The target was the chaperone NapD from Pseudomonadota.

Target sequence: MNISSIIVIPHPERVAAVRARLQTLPGVEVHAVSAEGKMIATIETAGDRETIELFESINLLDGVMSASMVYHQQENDPEAPVSVEVSPPRDATALA

Starting antibody Fv, numbered sequentially along each chain: VH: QVQLVQSGAELKKPGSSVKVSCKASGYTSSGLLFNWVKQAPGQGLEWIGRINSGDGYTHYNQDFKDKATLTVDKSTNTAYMELSSLRSEDTAVYYCARLILNSLEDWGQGTLVTVSS VL: DIQMTQSPSTLSASVGDRVTITCKASENIFNVLSWYQQKPGKAPKLLIYGASNLHTGVPSRFSGSGSGTDFTLTISSLQPDDFATYYCGQQFGAVITFGQGTKVEVK

Structure prediction before any mutation:
Amino acid sequence: MNISSIIVIPHPERVAAVRARLQTLPGVEVHAVSAEGKMIATIETAGDRETIELFESINLLDGVMSASMVYHQQENDPEAPVSVEVSPPRDATALA
Amino acid sequence: QVQLVQSGAELKKPGSSVKVSCKASGYTSSGLLFNWVKQAPGQGLEWIGRINSGDGYTHYNQDFKDKATLTVDKSTNTAYMELSSLRSEDTAVYYCARLILNSLEDWGQGTLVTVSS
Amino acid sequence: DIQMTQSPSTLSASVGDRVTITCKASENIFNVLSWYQQKPGKAPKLLIYGASNLHTGVPSRFSGSGSGTDFTLTISSLQPDDFATYYCGQQFGAVITFGQGTKVEVK
Repeated sequence: MNISSIIVIPHPERVAAVRARLQTLPGVEVHAVSAEGKMIATIETAGDRETIELFESINLLDGVMSASMVYHQQENDPEAPVSVEVSPPRDATALA
Repeated sequence: QVQLVQSGAELKKPGSSVKVSCKASGYTSSGLLFNWVKQAPGQGLEWIGRINSGDGYTHYNQDFKDKATLTVDKSTNTAYMELSSLRSEDTAVYYCARLILNSLEDWGQGTLVTVSS
Repeated sequence: DIQMTQSPSTLSASVGDRVTITCKASENIFNVLSWYQQKPGKAPKLLIYGASNLHTGVPSRFSGSGSGTDFTLTISSLQPDDFATYYCGQQFGAVITFGQGTKVEVK
């Protein structure tokens, strides 16, 4: 089981639509939305392959300007996702 | 490892256009996030934009949205950047790079575009 | 756009020196910051991702630290191969931005 933290930046006019779409994805949970519309979410998957596939699909969603997988060590903010080490393969060719 | 191979150097006159290619090879997935970066002589790095090779969606740096047009040929896994209305300040090395896991991990070798009369 | 302010712009050092380069973001970018090395005529090369993680094949004398807005690249003992220009870059925002670069040159 892998759990990863991501930050999703939607187009400003698509915040609600992107949030709704993310909530339809298995293993994805939106934890916070900033005043600017940035979203803090987690991805929970069975392993590294599923994590990369889901993360790449999130980057491909209509209305998503960027999505970033966060290696997070500043965890004294109780509202923020705890820092989790993402363990996807470093060599993206492993997905082919 | 993904390899990005760019088209060769170009010498262009002001007012013309140029199209630079970036072909991805290796163990690729169904889509790549191709990014383009400008480096003028003696200058730093400036991001131009990104294109998703899966569906062709683009995001541009505002400074380049009237200068650069990004396209992709999904069947050949090749991204293209076209620079229009070339001026001397467009003289630069242009890199393509692949964004994965919060970093520009794979970089093409760069394409020198020289604009001179 | 998130502006990245890198310092110093030029740094003269000798082999064996401890080298420190800083990068400041205009807003919180969490740990979504990378460090790149570039030698003349070559493409940039990823050194550090996620502020502190060494990319594959990067010597352990390189380290990164920081989070939020303030970040540091350290070379613990400079080697001849380390004379190069270094850039920080943030990949958190919709627009990717880089610091202005730090040239590390022979003293």

All structures were models, and every effect on binding was computed rather than measured.

Once VH p.Tyr27Gly/VL p.Gly93Arg was made, the predicted interaction with the target was undermined. VH Tyr27 in CDR-H1 had made no lasting contact, while VL Gly93 in CDR-L3 had grazed target Ile9 and Ser66. The variant could not be placed reliably. Arginine may have crowded the target's strands, but neither mutation was tested alone.

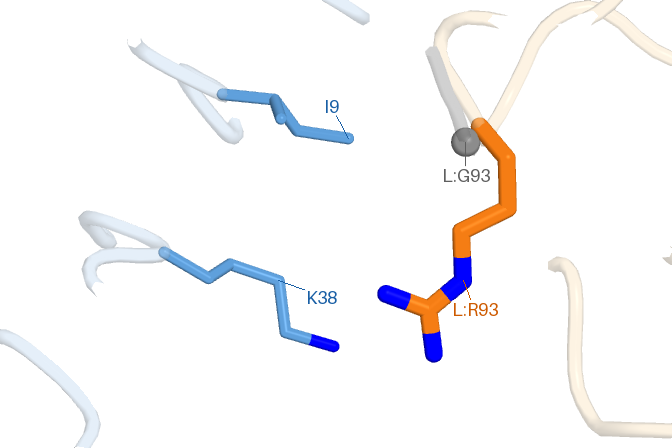
VL p.Gly93Arg near target Ile9 and Lys38, with the old side chain gray, the new one orange and target residues blue. Only one of the repeated predictions is pictured each time, with dashes for its possible hydrogen bonds; the text goes by what most predictions agree on, which may be fewer bonds.

With VH p.Ile100Phe present, the binder's hold was predicted to tighten. In CDR-H3, isoleucine had only brushed the target's helical Glu56, whereas phenylalanine lay against Glu56 and Leu95, probably because its ring reached further. The backbones of VH residues 100 and 101 gained hydrogen bonds to target Arg90, and VH Tyr57 bonded to target His11, although VL Gln91 lost its bond to target Ser68. This became the best design so far.

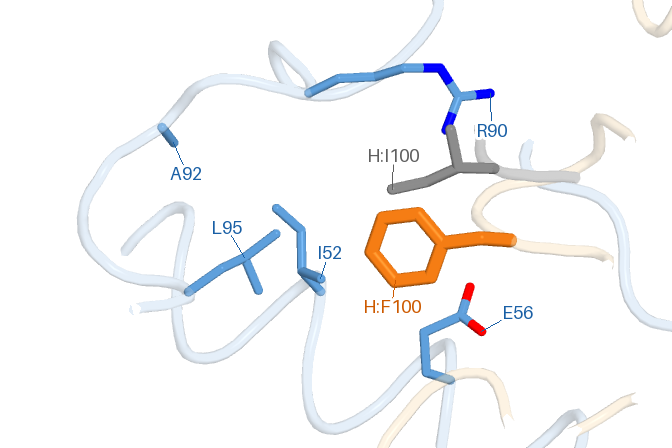
VH p.Ile100Phe among target Ile52, Glu56, Arg90, Ala92 and Leu95.

Introduced into this binder, VH p.Ser30Arg/p.Leu33Tyr was a setback for predicted binding. In CDR-H1, VH Arg30 skimmed target Leu60 just as serine had. VH Leu33 had rested on target Asn59 and Leu60, and tyrosine traded that packing for a hydrogen bond to the target's Val64 backbone. The bonds to target Arg90 also disappeared, so the new bond apparently did not repay the losses.

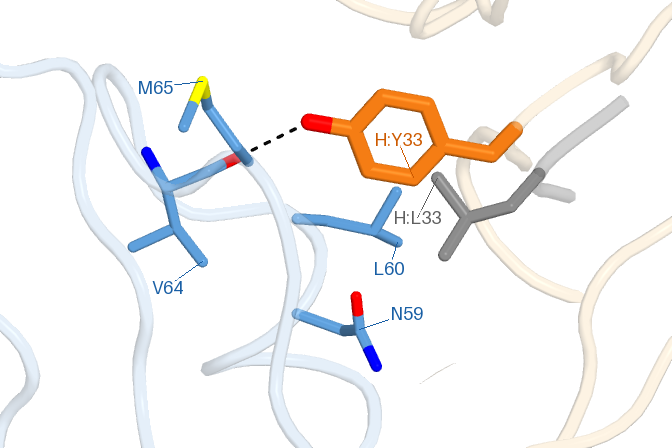
VH p.Leu33Tyr beside target Asn59, Leu60, Val64 and Met65.

When VH p.Tyr57Trp/VL p.Asn31Val was assessed, the model outperformed the best design so far. In CDR-H2, tryptophan retained tyrosine's packing against target His11 but not its hydrogen bond. In CDR-L1, valine touched target Met69 and Val70 lightly, much as asparagine had, and the backbone bond from VL Phe92 moved from target Ser66 to Ser68. These contacts did not clearly explain the gain. Both mutations were carried forward.

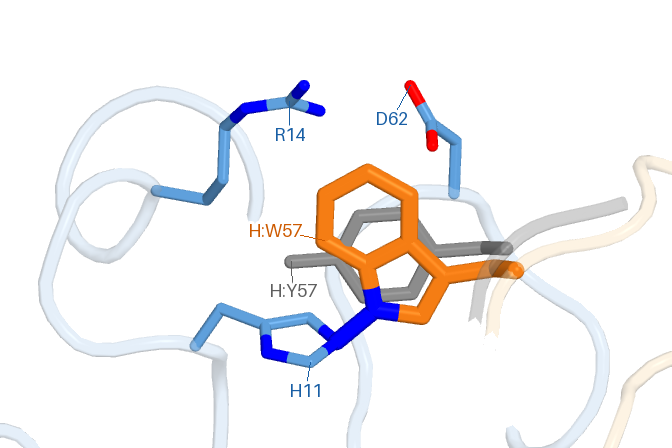
VH p.Tyr57Trp near target His11, Arg14 and Asp62.

Once VH p.Arg50Asp/p.Asp55His was made, the predicted interaction was severely undermined, and no dependable binding position emerged. In CDR-H2, VH Arg50 had hydrogen-bonded to the target's Met65 backbone, while VH Asp55 had sat near the like-charged target Asp62. Histidine should have eased that repulsion, so the shorter, oppositely charged residue at VH position 50 was the likelier cause, though this was not isolated.

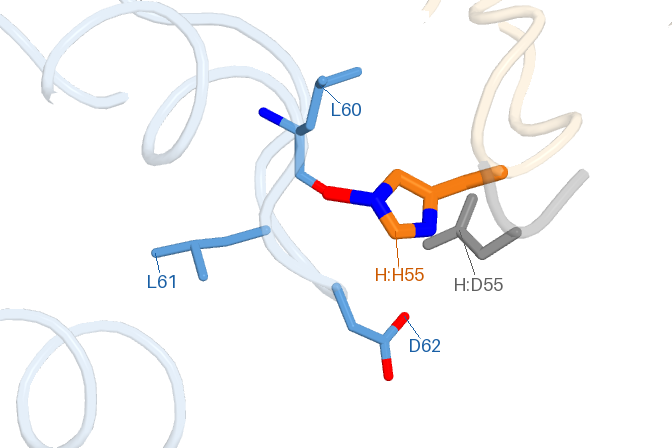
VH p.Asp55His beside target Leu60, Leu61 and Asp62.

With VH p.Leu99Glu/VL p.Gln91Asn present, the hold was expected to tighten. VH Glu99 in CDR-H3 remained peripheral, brushing target Glu56 and now Asn59, and VL Asn91 in CDR-L3 kept the backbone bond to target Ser68 that glutamine had by then regained. VL Val31 and Val32 settled onto target Val70 and VL Gly93 bonded to target Ser66, while VH Arg50 lost its bond to target Met65. The benefit therefore seemed indirect, perhaps a better seating of VL on the strand. The pair was retained.

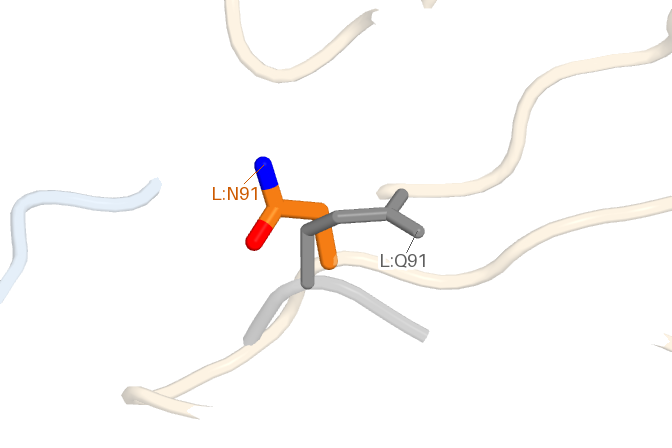
VL p.Gln91Asn, with no target residue close enough to be drawn.

Introduced next, VH p.Leu33Tyr/p.Asn102Ile was a major setback for predicted binding. VH Leu33 had covered target Asn59 and Leu60. VH Asn102 in CDR-H3 had lain against target Phe55 and hydrogen-bonded to the backbone of target Ala67 and Met69, which an isoleucine side chain cannot do. The variant's placement was too uncertain to show new contacts, and either mutation could have contributed.

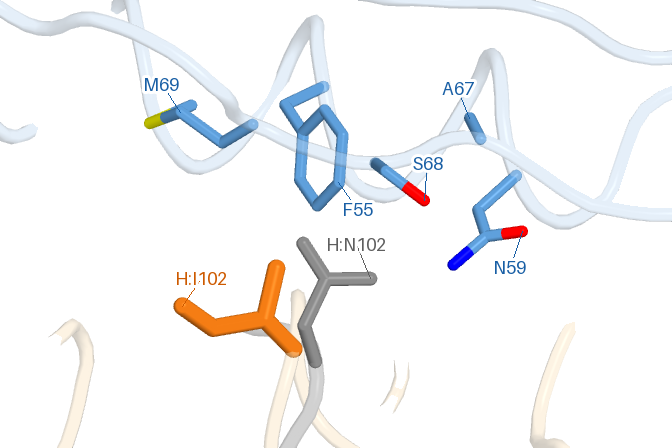
VH p.Asn102Ile, laid onto the earlier design's pose, near target Phe55, Asn59, Ala67, Ser68 and Met69.

On assessment of VH p.Leu33Trp/p.Leu101Ile, the model fell far below the best design so far. Tryptophan replaced leucine's packing on target Asn59 and Leu60 with a hydrogen bond to the Asn59 backbone. In CDR-H3, VH Ile101 still met target Ile52 and bonded to Glu56 but no longer reached Phe55. Both mutations thus surrendered packing on the helix, which plausibly outweighed the restored bond from VH Arg50 to target Met65.

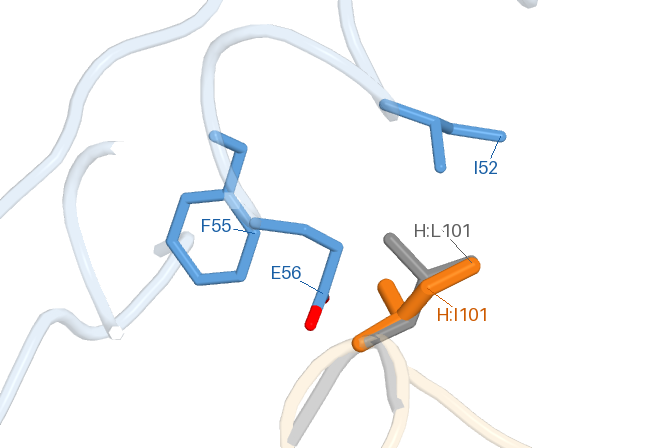
VH p.Leu101Ile beside target Ile52, Phe55 and Glu56.

Once VL p.Ala94Pro was made, the predicted interaction was essentially preserved. Proline, also small and nonpolar, sat against target Met65 as alanine had in CDR-L3. VL Phe30 lost contact with target Pro89 and VL Gly93 its bond to target Ser66, at little apparent cost. Alanine was kept.

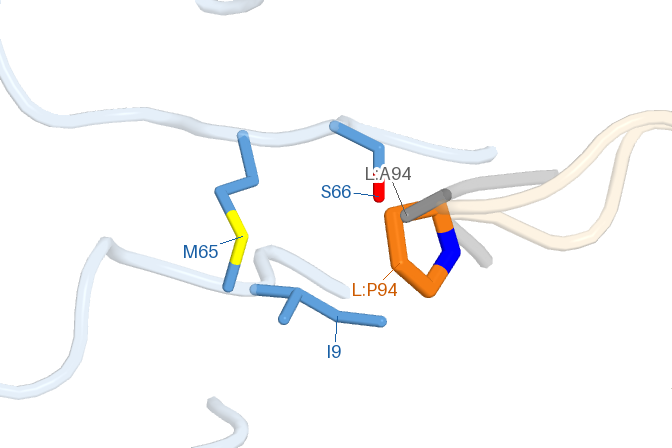
VL p.Ala94Pro near target Ile9, Met65 and Ser66.

With VL p.Val32Met/p.Phe92Tyr present, the hold was predicted to loosen sharply. Methionine in CDR-L1 extended valine's contact with target Val70 to Ser68 and Met69. However, tyrosine in CDR-L3 kept only target Ile7, where phenylalanine had also covered Ser68 and Val70, and VL Val31 left target Val70. The longer chain, the added hydroxyl or both may have disturbed a closely fitted nonpolar cluster.

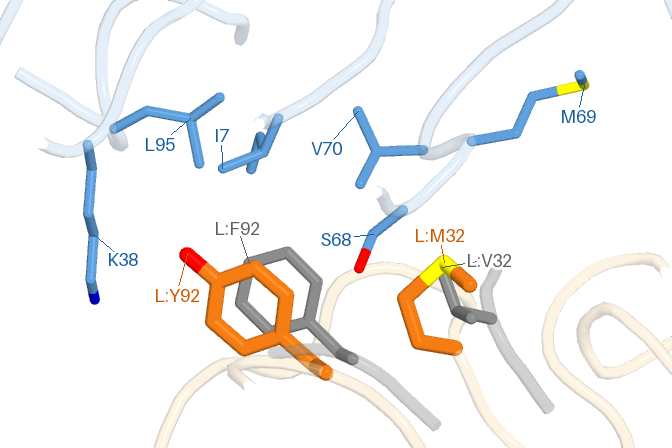
VL p.Val32Met/p.Phe92Tyr among target Ile7, Lys38, Ser68, Met69, Val70 and Leu95.

Introduced alone, the reversion VL p.Val31Asn was a setback for predicted binding. Valine had leaned on target Val70, whereas asparagine met Tyr71 and the binder shifted. VL Phe30 came away from target Ile7 and Pro89, and VL Val32 from target Val70. In this background, a nonpolar residue here appeared to keep CDR-L1 seated.

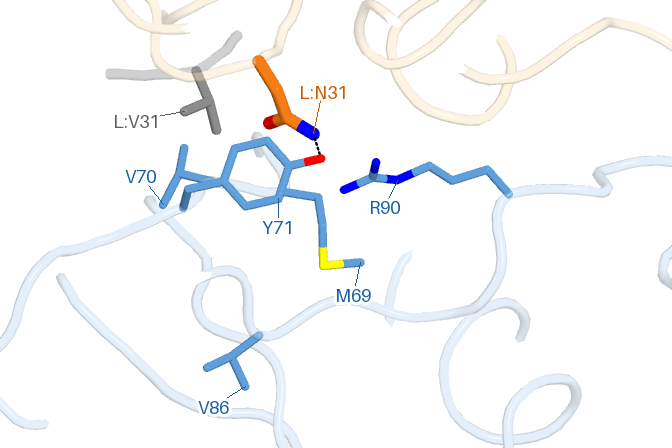
VL p.Val31Asn near target Met69, Val70, Tyr71, Val86 and Arg90.

When VH p.Gly54Asn was assessed, the model performed like the best design so far. Glycine in CDR-H2 had no stable contact, and asparagine merely grazed target Leu60, suggesting room at the rim but little to gain. The mutation was not adopted.

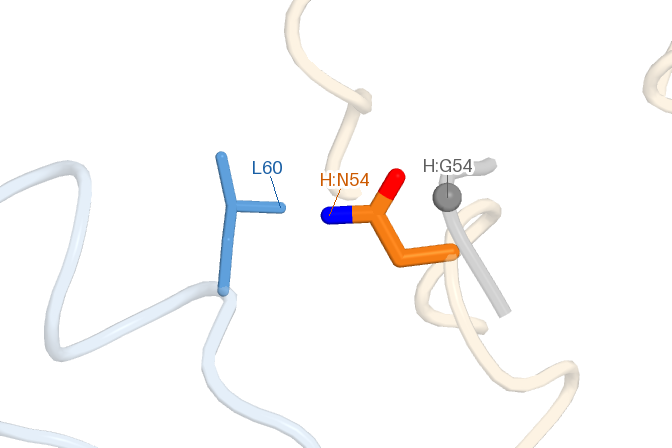
VH p.Gly54Asn beside target Leu60.

Once VH p.Asp55Asn was made, the predicted interaction was about the same. The neutral amide removed the like-charge pairing with target Asp62 and lightly touched the loop from Leu60 to Asp62. VH Trp57 gained a hydrogen bond to target Asp62 and contact with Gly63. The repulsion had presumably been mild, and aspartate remained.

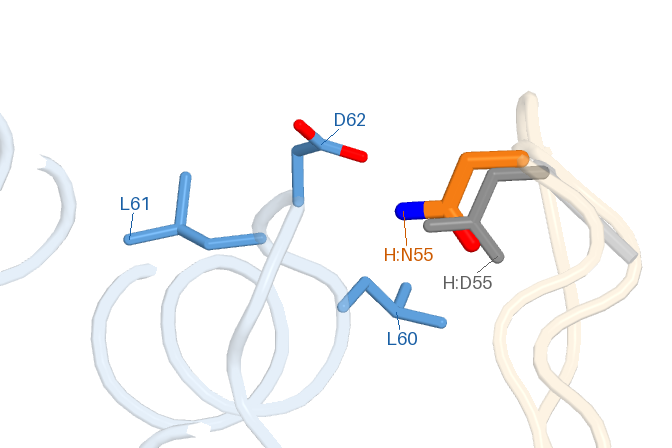
VH p.Asp55Asn near target Leu60, Leu61 and Asp62.

With VH p.Gly31Ala/p.Leu33Phe present, the hold was expected to loosen greatly. In CDR-H1, alanine brushed target Leu60 as glycine had, and phenylalanine kept leucine's contacts with target Asn59 and Leu60. The contacts did not explain the decline, although either added bulk or the loss of glycine's flexibility could have strained the loop.

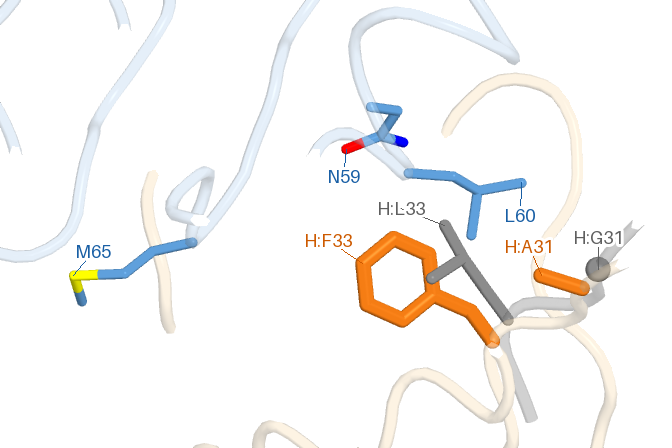
VH p.Gly31Ala/p.Leu33Phe near target Asn59, Leu60 and Met65.

Introduced by itself, VH p.Leu33Val was a setback for predicted binding. The shorter side chain lost target Asn59 and scarcely reached Leu60, and VL Val32 slipped off target Val70. A new bond from VH Asp55 to the target's Gly63 backbone did not compensate. Nonpolar character alone seemed insufficient without leucine's length.

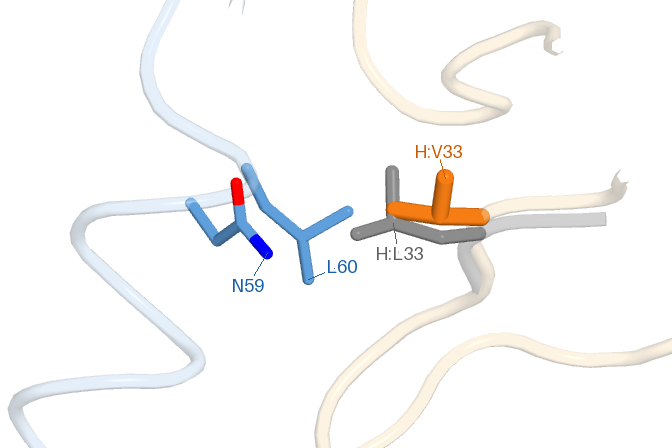
VH p.Leu33Val beside target Asn59 and Leu60.

On assessment of VH p.Leu32Val/VL p.Phe30Gly, the model ranked far below the best design so far. VH position 32 in CDR-H1 only skimmed target Leu60 with either residue. In CDR-L1, VL Phe30 had spanned target Ile7, Val70 and Pro89, whereas glycine retained just a faint touch on Val70, and VL Phe92 also left target Ser68. Removal of the ring was the probable cause, though it was not tested separately.

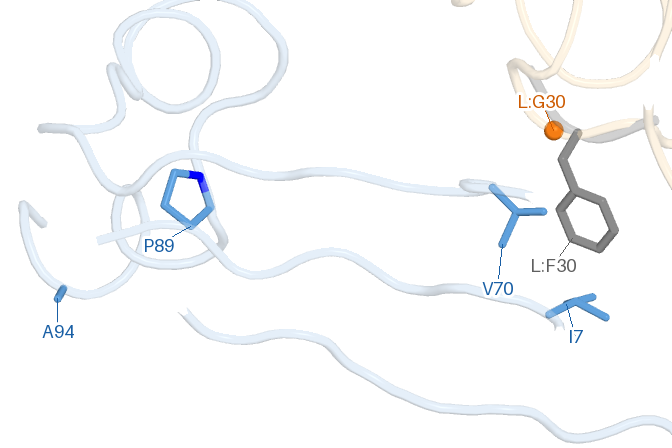
VL p.Phe30Gly near target Ile7, Val70, Pro89 and Ala94.

The best design overall carried VH p.Tyr57Trp/p.Leu99Glu/p.Ile100Phe and VL p.Asn31Val/p.Gln91Asn. It was predicted to bind far better than the starting design, with a confidently modelled interface.

Final design: VH: QVQLVQSGAELKKPGSSVKVSCKASGYTSSGLLFNWVKQAPGQGLEWIGRINSGDGWTHYNQDFKDKATLTVDKSTNTAYMELSSLRSEDTAVYYCAREFLNSLEDWGQGTLVTVSS VL: DIQMTQSPSTLSASVGDRVTITCKASENIFVVLSWYQQKPGKAPKLLIYGASNLHTGVPSRFSGSGSGTDFTLTISSLQPDDFATYYCGQNFGAVITFGQGTKVEVK

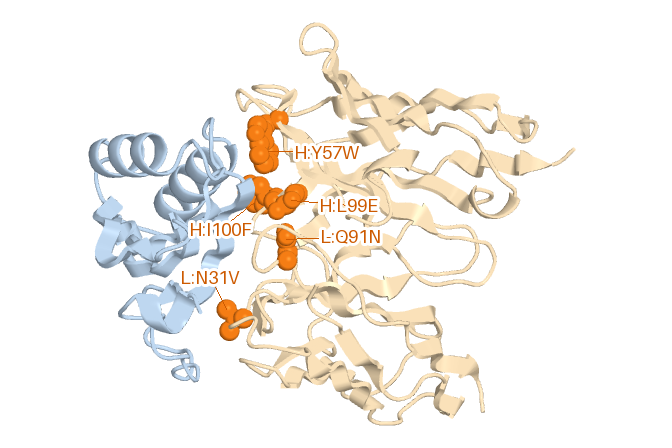
The final complex, with the target pale blue, the binder pale orange and side chains that differ from the start shown as orange spheres.

The predictions favored nonpolar coverage of two target surfaces. On the helix, aromatic VH Phe100 and aliphatic VH Leu101 covered target Ile52, Phe55 and Glu56, while VH Leu33 fitted Asn59 and Leu60. On the strands, the rings of VL Phe30 and Phe92 and the compact VL Val31 and Val32 gathered around target Ile7 and Val70. Between these surfaces, the amide of VH Asn102 bonded to the backbone of target Ala67 and Met69, and the CDR-L3 backbone bonded to target Ser66 and Ser68. VH Trp57 added aromatic contact with target His11.

The models disfavored shortening VH Leu33 or restoring asparagine at VL position 31. Aromatic residues at VH position 33, aspartate at VH position 50, isoleucine at VH position 101 or 102, and other changes within the VL cluster also accompanied losses, though only in pairs. Modest substitutions at VH positions 54 and 55 and VL position 94 were tolerated without gain. Overall, the predictions favored preserving close nonpolar packing over trading it for a new hydrogen bond.